# A nanobody against a response regulator receiver protein

The target is a response regulator receiver protein from Pseudomonadota.

Target sequence: MKLKTVLIIDDSKASQHLTKYAIEFFDPTIKVLQVYDGKEALELLATLETQPDLIFLDINMPAMNGHEFLDAFSQKGYKSSVVIMLTSSDQEKDKQRSMSFDCVKKYIIKPLEQAHLQEITESYADWSASLNTPSDDS

Starting nanobody, numbered sequentially along the chain: QVQLAESGGGLVQPGGSLRLSCSASGGWDSLKLMGWYRQAPGKQRELVASILLYGEDPTNYADSVKGRFTISRDNVEKRVYLEMNNLKPEDTAVYYCNALDLYDEYWGQGTQVTVSS

Predicted starting complex, target first:
């Protein structure tokens, strides 16, 4: 199973650039979408016909931070996107709160490295399968 | 805080070579990505080449310069280089050094490269 579309949610232009660079170097066929806070992210996701396969999510953002985004994202029942935290926070409380969301599969301290992308690619099929519960019959 | 200084620009004939150098002071160890952009008169600034300063130094090049230009770094001298070979008139531009850490983006003042017979 191959990553096709990745969304980066991060208020930092430098972090956005670094993360996009790392992804495109790893696999230039991946489409990278970028938004700069959690509210903008929810608005984008509501308009997309095809949801991103993977979301890289920062915690410390203005307007709607990463945890507020996760609360809203989880309530809307999005089931096709794996979330990876990508943040400067090394606080254990932030990691524990982030990892309590079923959609969150990994917590990475910036910057995004090629080894991280390799691990994500190797795990993605299993993570995606764990999220794909038939909801149309419920 | 981080200051970038370019050198090595100049006038060269088509087919010639130049080596650009960019020194970084005031924060080399925090930098994650460096590269070169160029801007010709009347055109937008475009990426030429970039190099990640962590991991195994992955590089990226604009299609127009692949096989002719090489980006590299020197951690001891705290510099990034652009080796430009087989230069063409369309390579004429002001070349800018660019750098990013996790938080900010930095630009040099630019150095002129002119390829003319």
């Amino acid at each position: 199973m191959k990553l096709k579309t990745v969304l980066i949610i991060d208020d930092s232009k430098a972090s956005q650039h670094l993360t996009k660079y790392a992804i495109e170097f790893f696999d230039p066929t991946i489409k990278v979408l970028q938004v700069y806070d959690g509210k903008e992210a929810l608005e984008l996701l509501a308009t997309l016909e095809t949801q991103p396969d993977l979301i890289f999510l920062d915690i410390n953002m203005p307007a709607m931070n990463g945890h507020e985004f996760l609360d809203a994202f989880s309530q809307k029942g999005y089931k096709s996107s794996v979330v990876i935290m990508l943040t400067s926070s090394d606080q254990e409380k932030d990691k524990q709160r982030s990892m309590s969301f079923d959609c969150v599969k990994k917590y990475i301290i910036k910057p995004l490295e090629q080894a991280h992308l390799q691990e994500i690619t190797e795990s993605y099929a299993d993570w995606s399968a764990s999220l794909n519960t038939p909801s149309d019959d419920s | 805080q981080v200051q970038l200084a370019e050198s090595g620009g100049g006038l060269v004939q088509p087919g010639g070579s130049l080596r650009l150098s960019c020194s970084a002071s005031g924060g080399w160890d925090s930098l994650k990505l460096m590269g070169w952009y160029r801007q010709a008169p009347g055109k937008q600034r475009e990426l030429v080449a970039s190099i990640l300063l962590y991991g195994e130094d992955p590089t990226n090049y604009a299609d127009s310069v692949k096989g002719r230009f090489t980006i590299s770094r020197d951690n001891v001298e705290k510099r990034v280089y652009l080796e430009m070979n087989n230069l063409k008139p369309e390579d004429t531009a002001v070349y800018y050094c660019n750098a990013l850490d996790l938080y900010d983006e930095y630009w040099g003042q630019g150095t002129q490269v002119t390829v003319s017979s």

All structures and outcomes described here are computed predictions, and none has been checked by experiment.

## CDR2 and the target surface around Y21 and Q114

The first design made the substitution G55E in the binder's CDR2, where glycine had no lasting contact with the target. The result was a predicted gain, and it became the parent sequence. The glutamate rested against target E113 and Q114 and hydrogen-bonded to the Q114 backbone, which apparently outweighed the like charge of E113.

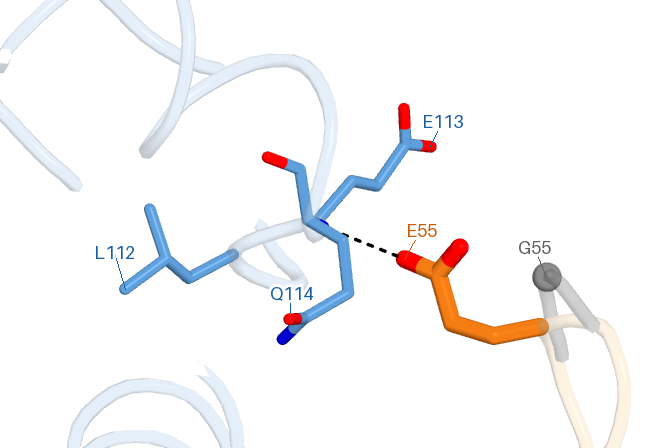
G55E beside target L112, E113 and Q114, with the old side chain gray, the new one orange and target residues blue. In every panel, a dashed line is a polar contact in that particular model; the text goes by what most predictions agree on, which may be fewer bonds.

Next came I51T + L52M. Binder I51 only grazed target Y21, while L52 lay against it. This pair brought another predicted gain and was kept. T51 remained marginal, but M52 reached target A22 as well as Y21, and binder P58 picked up target Q114. The flexible methionine may have fitted this nonpolar patch better, though it was not tested alone.

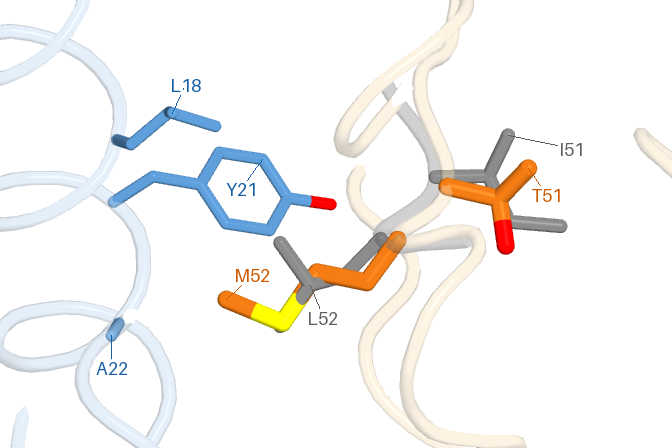
I51T + L52M near target L18, Y21 and A22.

## CDR1, CDR2 and CDR3 along the target helix and loops

Y54D + L100T + L102M changed two binder loops. Y54 had covered target P111, L112 and E113, hydrogen-bonding to the L112 backbone. In CDR3, L100 met target A14, H17 and L18, while L102 touched K110 and P111 and bonded through its backbone to S12 and S15. The predicted loss was large, with no reliable binding pose. Shrinking two of these side chains probably removed too much nonpolar contact, but the blame could not be divided.

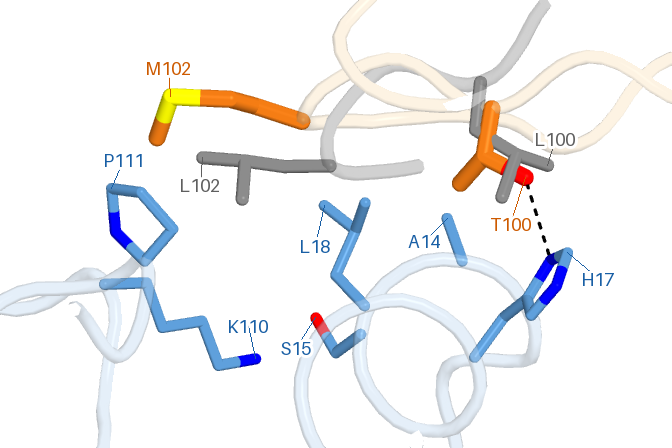
L100T and L102M with target A14, S15, H17, L18, K110 and P111.

In L33D + D57E + T59Y, the CDR1 leucine had sat against target H17, L18 and Y21, whereas the other two residues only brushed the target near F25. A predicted loss followed. D33 kept only L18, and binder S50 lost its hold on Y21. A short, charged side chain plausibly suited this largely nonpolar helix face poorly.

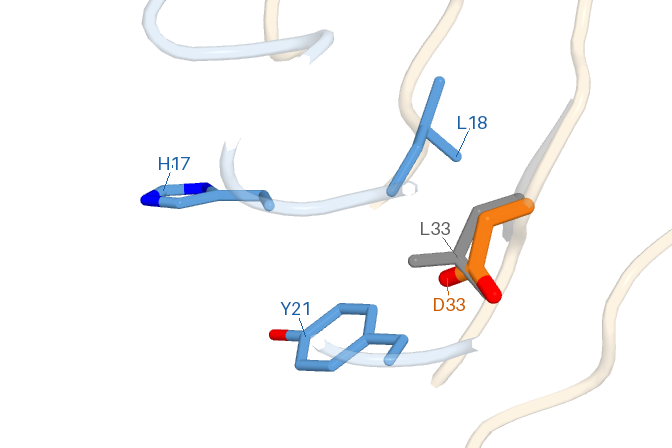
L33D beside target H17, L18 and Y21.

Y54R alone replaced the binder tyrosine that spanned target P111 to E113. It gave a predicted loss. Arginine found no stable contact, despite the nearby negative charge of E113, and binder M52 and E55 also gave up contacts. The site seemed to prefer tyrosine's flat ring and hydrogen bond to a complementary charge.

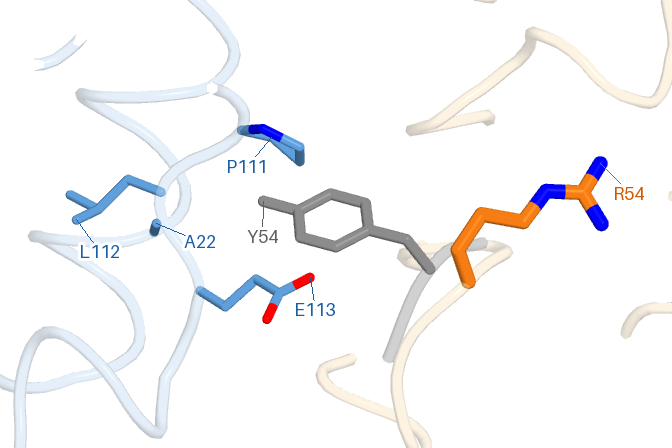
Y54R with target A22, P111, L112 and E113.

The next design was M52L + D57S + P58Y. Binder M52 had touched target Y21 and A22, and D57 skimmed F25. P58 met F25 and Q114, with a backbone hydrogen bond to Y21. This too was a predicted loss. L52 and S57 made no lasting contact, and Y58 retained only F25. Since leucine had reached Y21 in the starting nanobody, the bulky tyrosine may have displaced the loop.

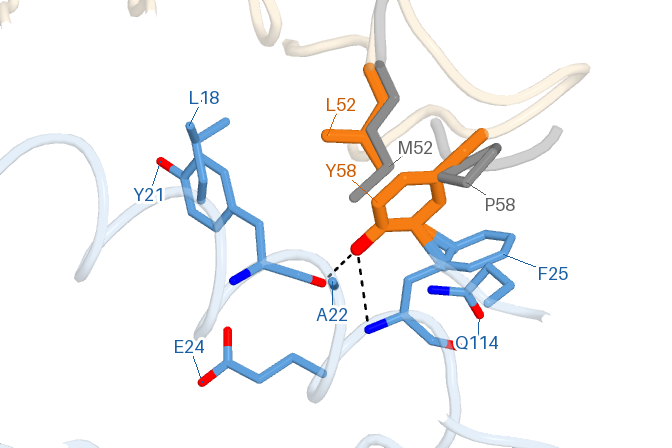
M52L and P58Y among target L18, Y21, A22, E24, F25 and Q114.

L33Q + L102Y altered the binder leucine on target H17, L18 and Y21 and the one beside target K110 and P111. The outcome was a large predicted loss, and the binder could not be placed with confidence. Glutamine's polarity, tyrosine's bulk or both could have been responsible.

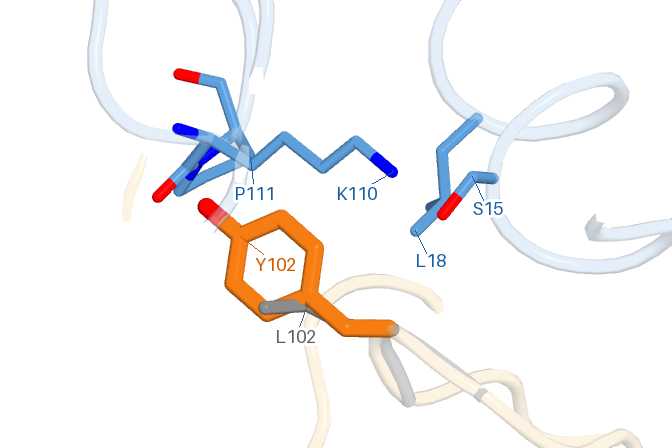
L102Y, laid onto the parent's pose, with target S15, L18, K110 and P111.

## The binder's contacts from target H17 to F25 and near Q114

T51H + P58G replaced a threonine at the fringe of target Y21 and the proline that contacted Y21, F25 and Q114. It produced a predicted gain and became the parent sequence. Neither new residue did much directly, and some contacts with Y21 and E113 disappeared. However, binder M52 now reached target F25 and Q114, and framework N60 reached F25. Removing the rigid proline may have let the loop settle differently.

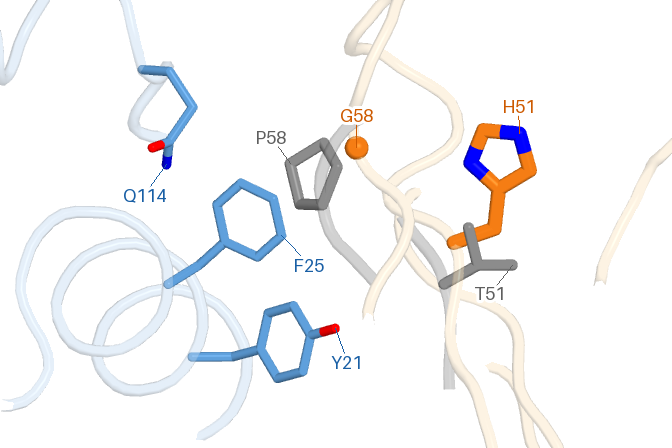
T51H + P58G near target Y21, F25 and Q114.

S50F + Y54M exchanged the binder serine hydrogen-bonded to target Y21 and the tyrosine on target P111 to E113. A large predicted loss resulted. F50 still touched Y21 but could not supply the hydroxyl bond, and M54 had no stable contact. Binder Y37 gained a bond to Y21, but M52 lost that residue and L102 lost its bond to target S12, suggesting a wider disturbance.

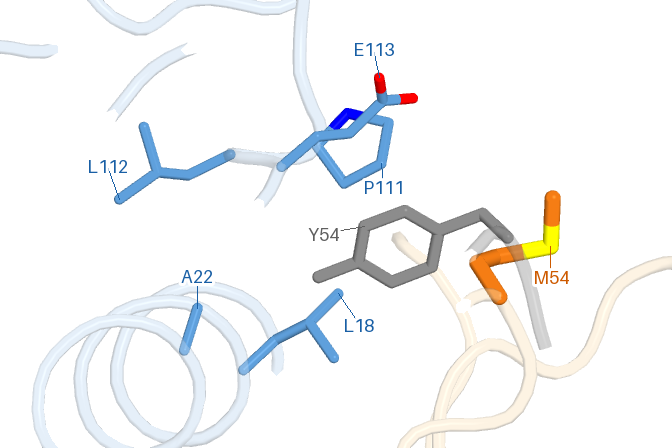
Y54M with target L18, A22, P111, L112 and E113.

L33M + E55H + D104M followed. Binder L33 had contacted target L18 and Y21, E55 bonded to the Q114 backbone, and D104 lay at the edge of A14. The predicted loss was again large. M33 added H17 and M104 stayed peripheral, while H55 touched Q114 without the hydrogen bond. That missing bond may have contributed, but the contacts did not explain so large a drop.

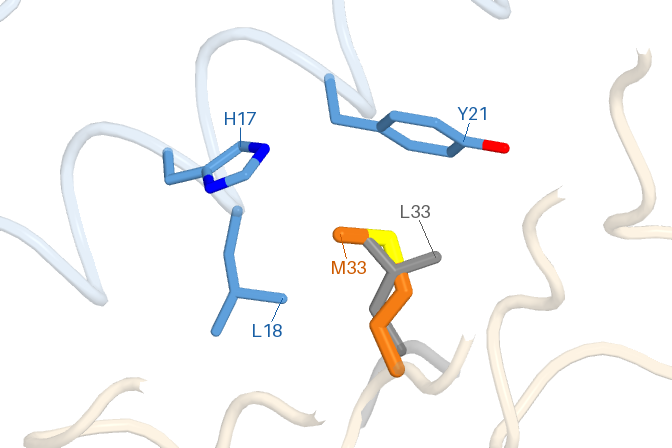
L33M beside target H17, L18 and Y21.

E55G removed only the binder glutamate bonded to target Q114. The reversion was a predicted loss. Glycine made no lasting contact, and binder M52 slipped from target A22 and Q114, although a few contacts formed elsewhere. Together with the first design, this supported a contribution from the glutamate itself.

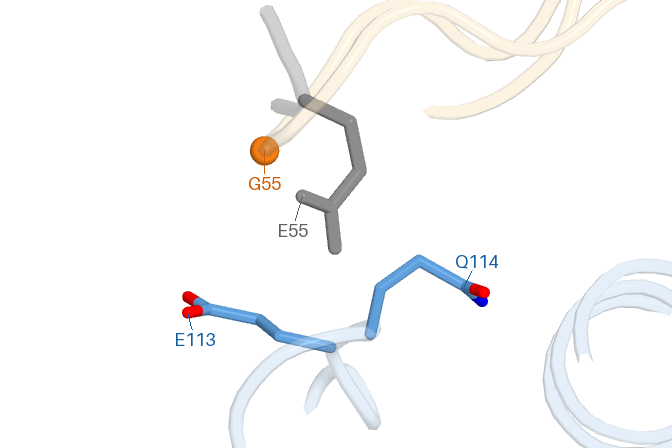
E55G near target E113 and Q114.

S50T + G58R enlarged the binder serine bonded to target Y21 and the glycine that skimmed F25. The pair caused a large predicted loss. T50 kept the hydrogen bond, and R58 met F25 and Q114, but binder M52 lost those same residues. Arginine may have crowded out the methionine, although an effect of threonine's extra methyl group could not be excluded.

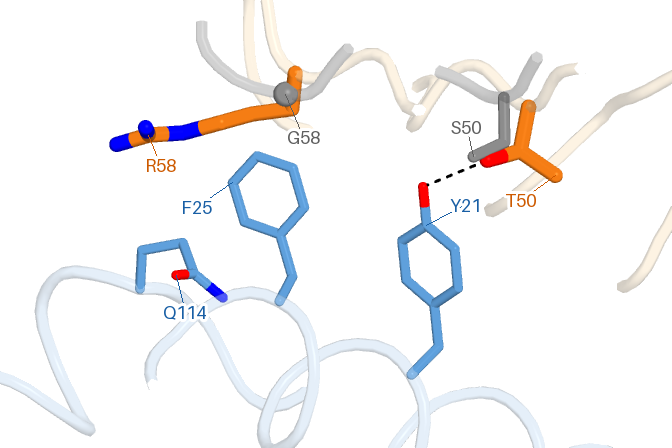
S50T + G58R with target Y21, F25 and Q114.

## CDR3 and the rim of the interface

In S30E + D101N, binder S30 had no regular target contact and D101 only grazed target A14. The prediction was essentially unchanged, so the parent sequence stayed. Both new residues remained just as peripheral, which probably made their charges unimportant.

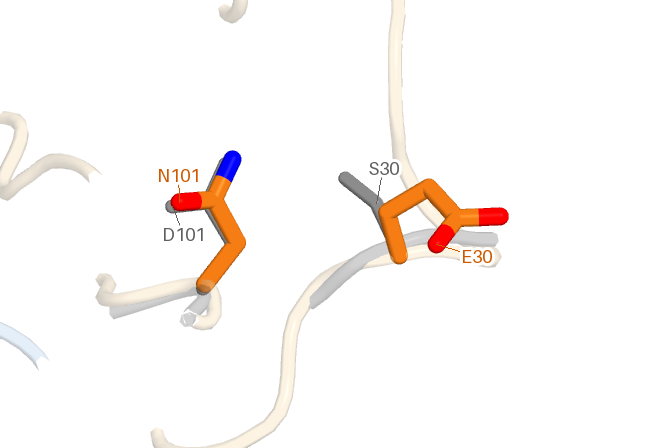
S30E + D101N, with no target residue close enough to be drawn.

D101N was then tried alone at the same margin of target A14. It was also predicted to be neutral and was not kept. Asparagine made the same faint contact, so the previous pair was unlikely to have hidden opposing effects.

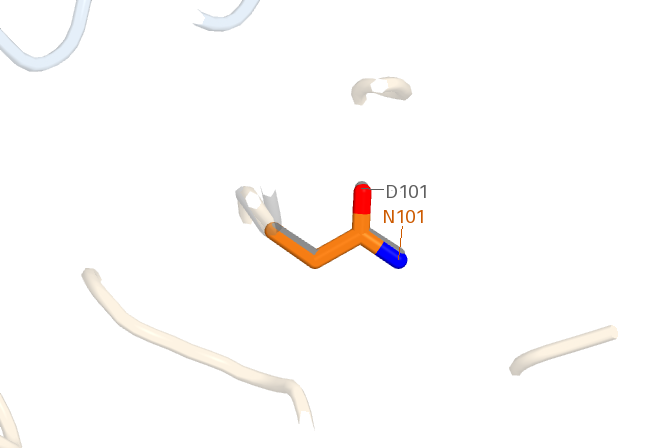
D101N, with no target residue near enough to be shown.

Y54P + D101Y + L102D combined that marginal position with the binder tyrosine on target P111 to E113 and the leucine beside target S12, S15, K110 and P111. The design suffered a large predicted loss and had no dependable pose. Proline could not offer tyrosine's aromatic ring or hydroxyl, and any attraction between aspartate and K110 apparently failed to compensate for the lost nonpolar contacts.

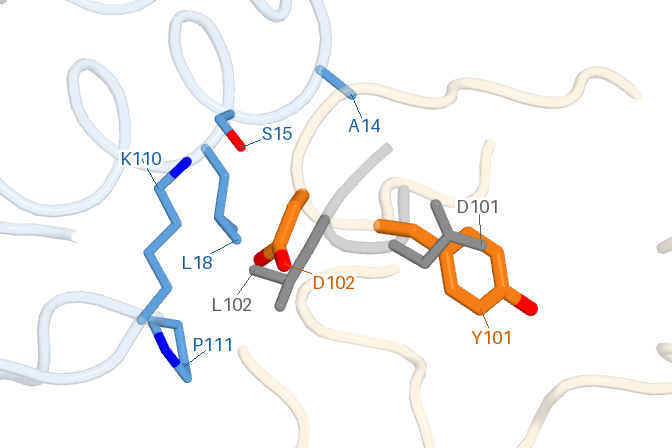
D101Y and L102D, laid onto the parent's pose, with target A14, S15, L18, K110 and P111.

## CDR2 beside target F25

H51I + D57S + T59M changed a binder histidine with no stable contact and two residues that brushed target F25. This was a predicted gain and was carried forward. The new side chains touched the target only lightly, but binder S50 and G58 formed backbone hydrogen bonds to target Y21, and L33 regained H17. Contacts from M52 to A22 and N60 to F25 were lost. The benefit may have been indirect, through loop shape, and no single substitution could be credited.

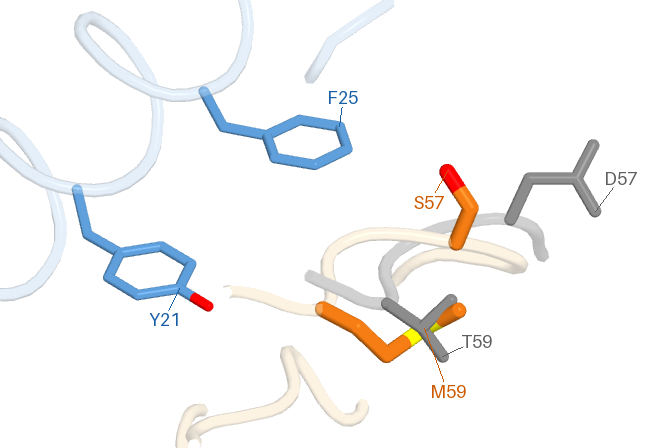
D57S and T59M near target Y21 and F25.

## What the target wants from a binder

That last design was the best overall, a large predicted gain over the start with a confidently modelled interface. It carried L52M + G55E + D57S + P58G + T59M, with position 51 back to isoleucine.

Final sequence: QVQLAESGGGLVQPGGSLRLSCSASGGWDSLKLMGWYRQAPGKQRELVASIMLYEESGMNYADSVKGRFTISRDNVEKRVYLEMNNLKPEDTAVYYCNALDLYDEYWGQGTQVTVSS

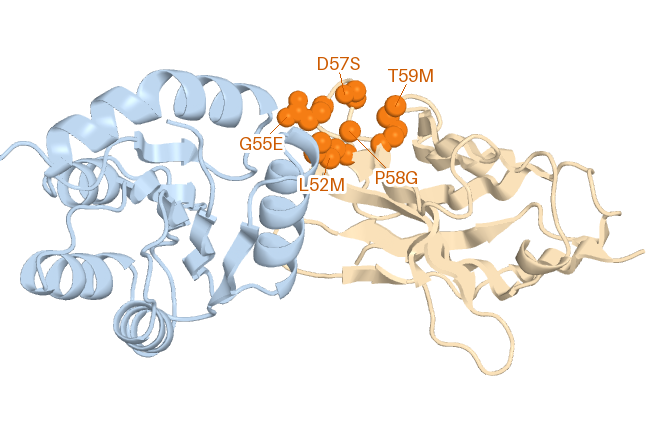
The final complex, with the target pale blue, the binder pale orange and side chains that differ from the start as orange spheres.

The predictions favor a binder that surrounds target Y21, with hydrogen bonds from a small S50 and the backbones of G58 and N60, and a flexible, nonpolar M52 extending to target F25 and Q114. They favor leucines at binder positions 33 and 100 against the helix around target H17 and L18, and at 102 against target K110 and P111, although these were only changed in combinations.

The clearest single-substitution evidence supports binder Y54 and E55, which hydrogen-bond to the target backbone at L112 and Q114. Binder positions 30 and 101 tolerated the mild polar changes tried. The predictions argue against replacing Y54, putting polar or charged residues in place of the interface leucines, and adding bulk at binder positions 50 or 58.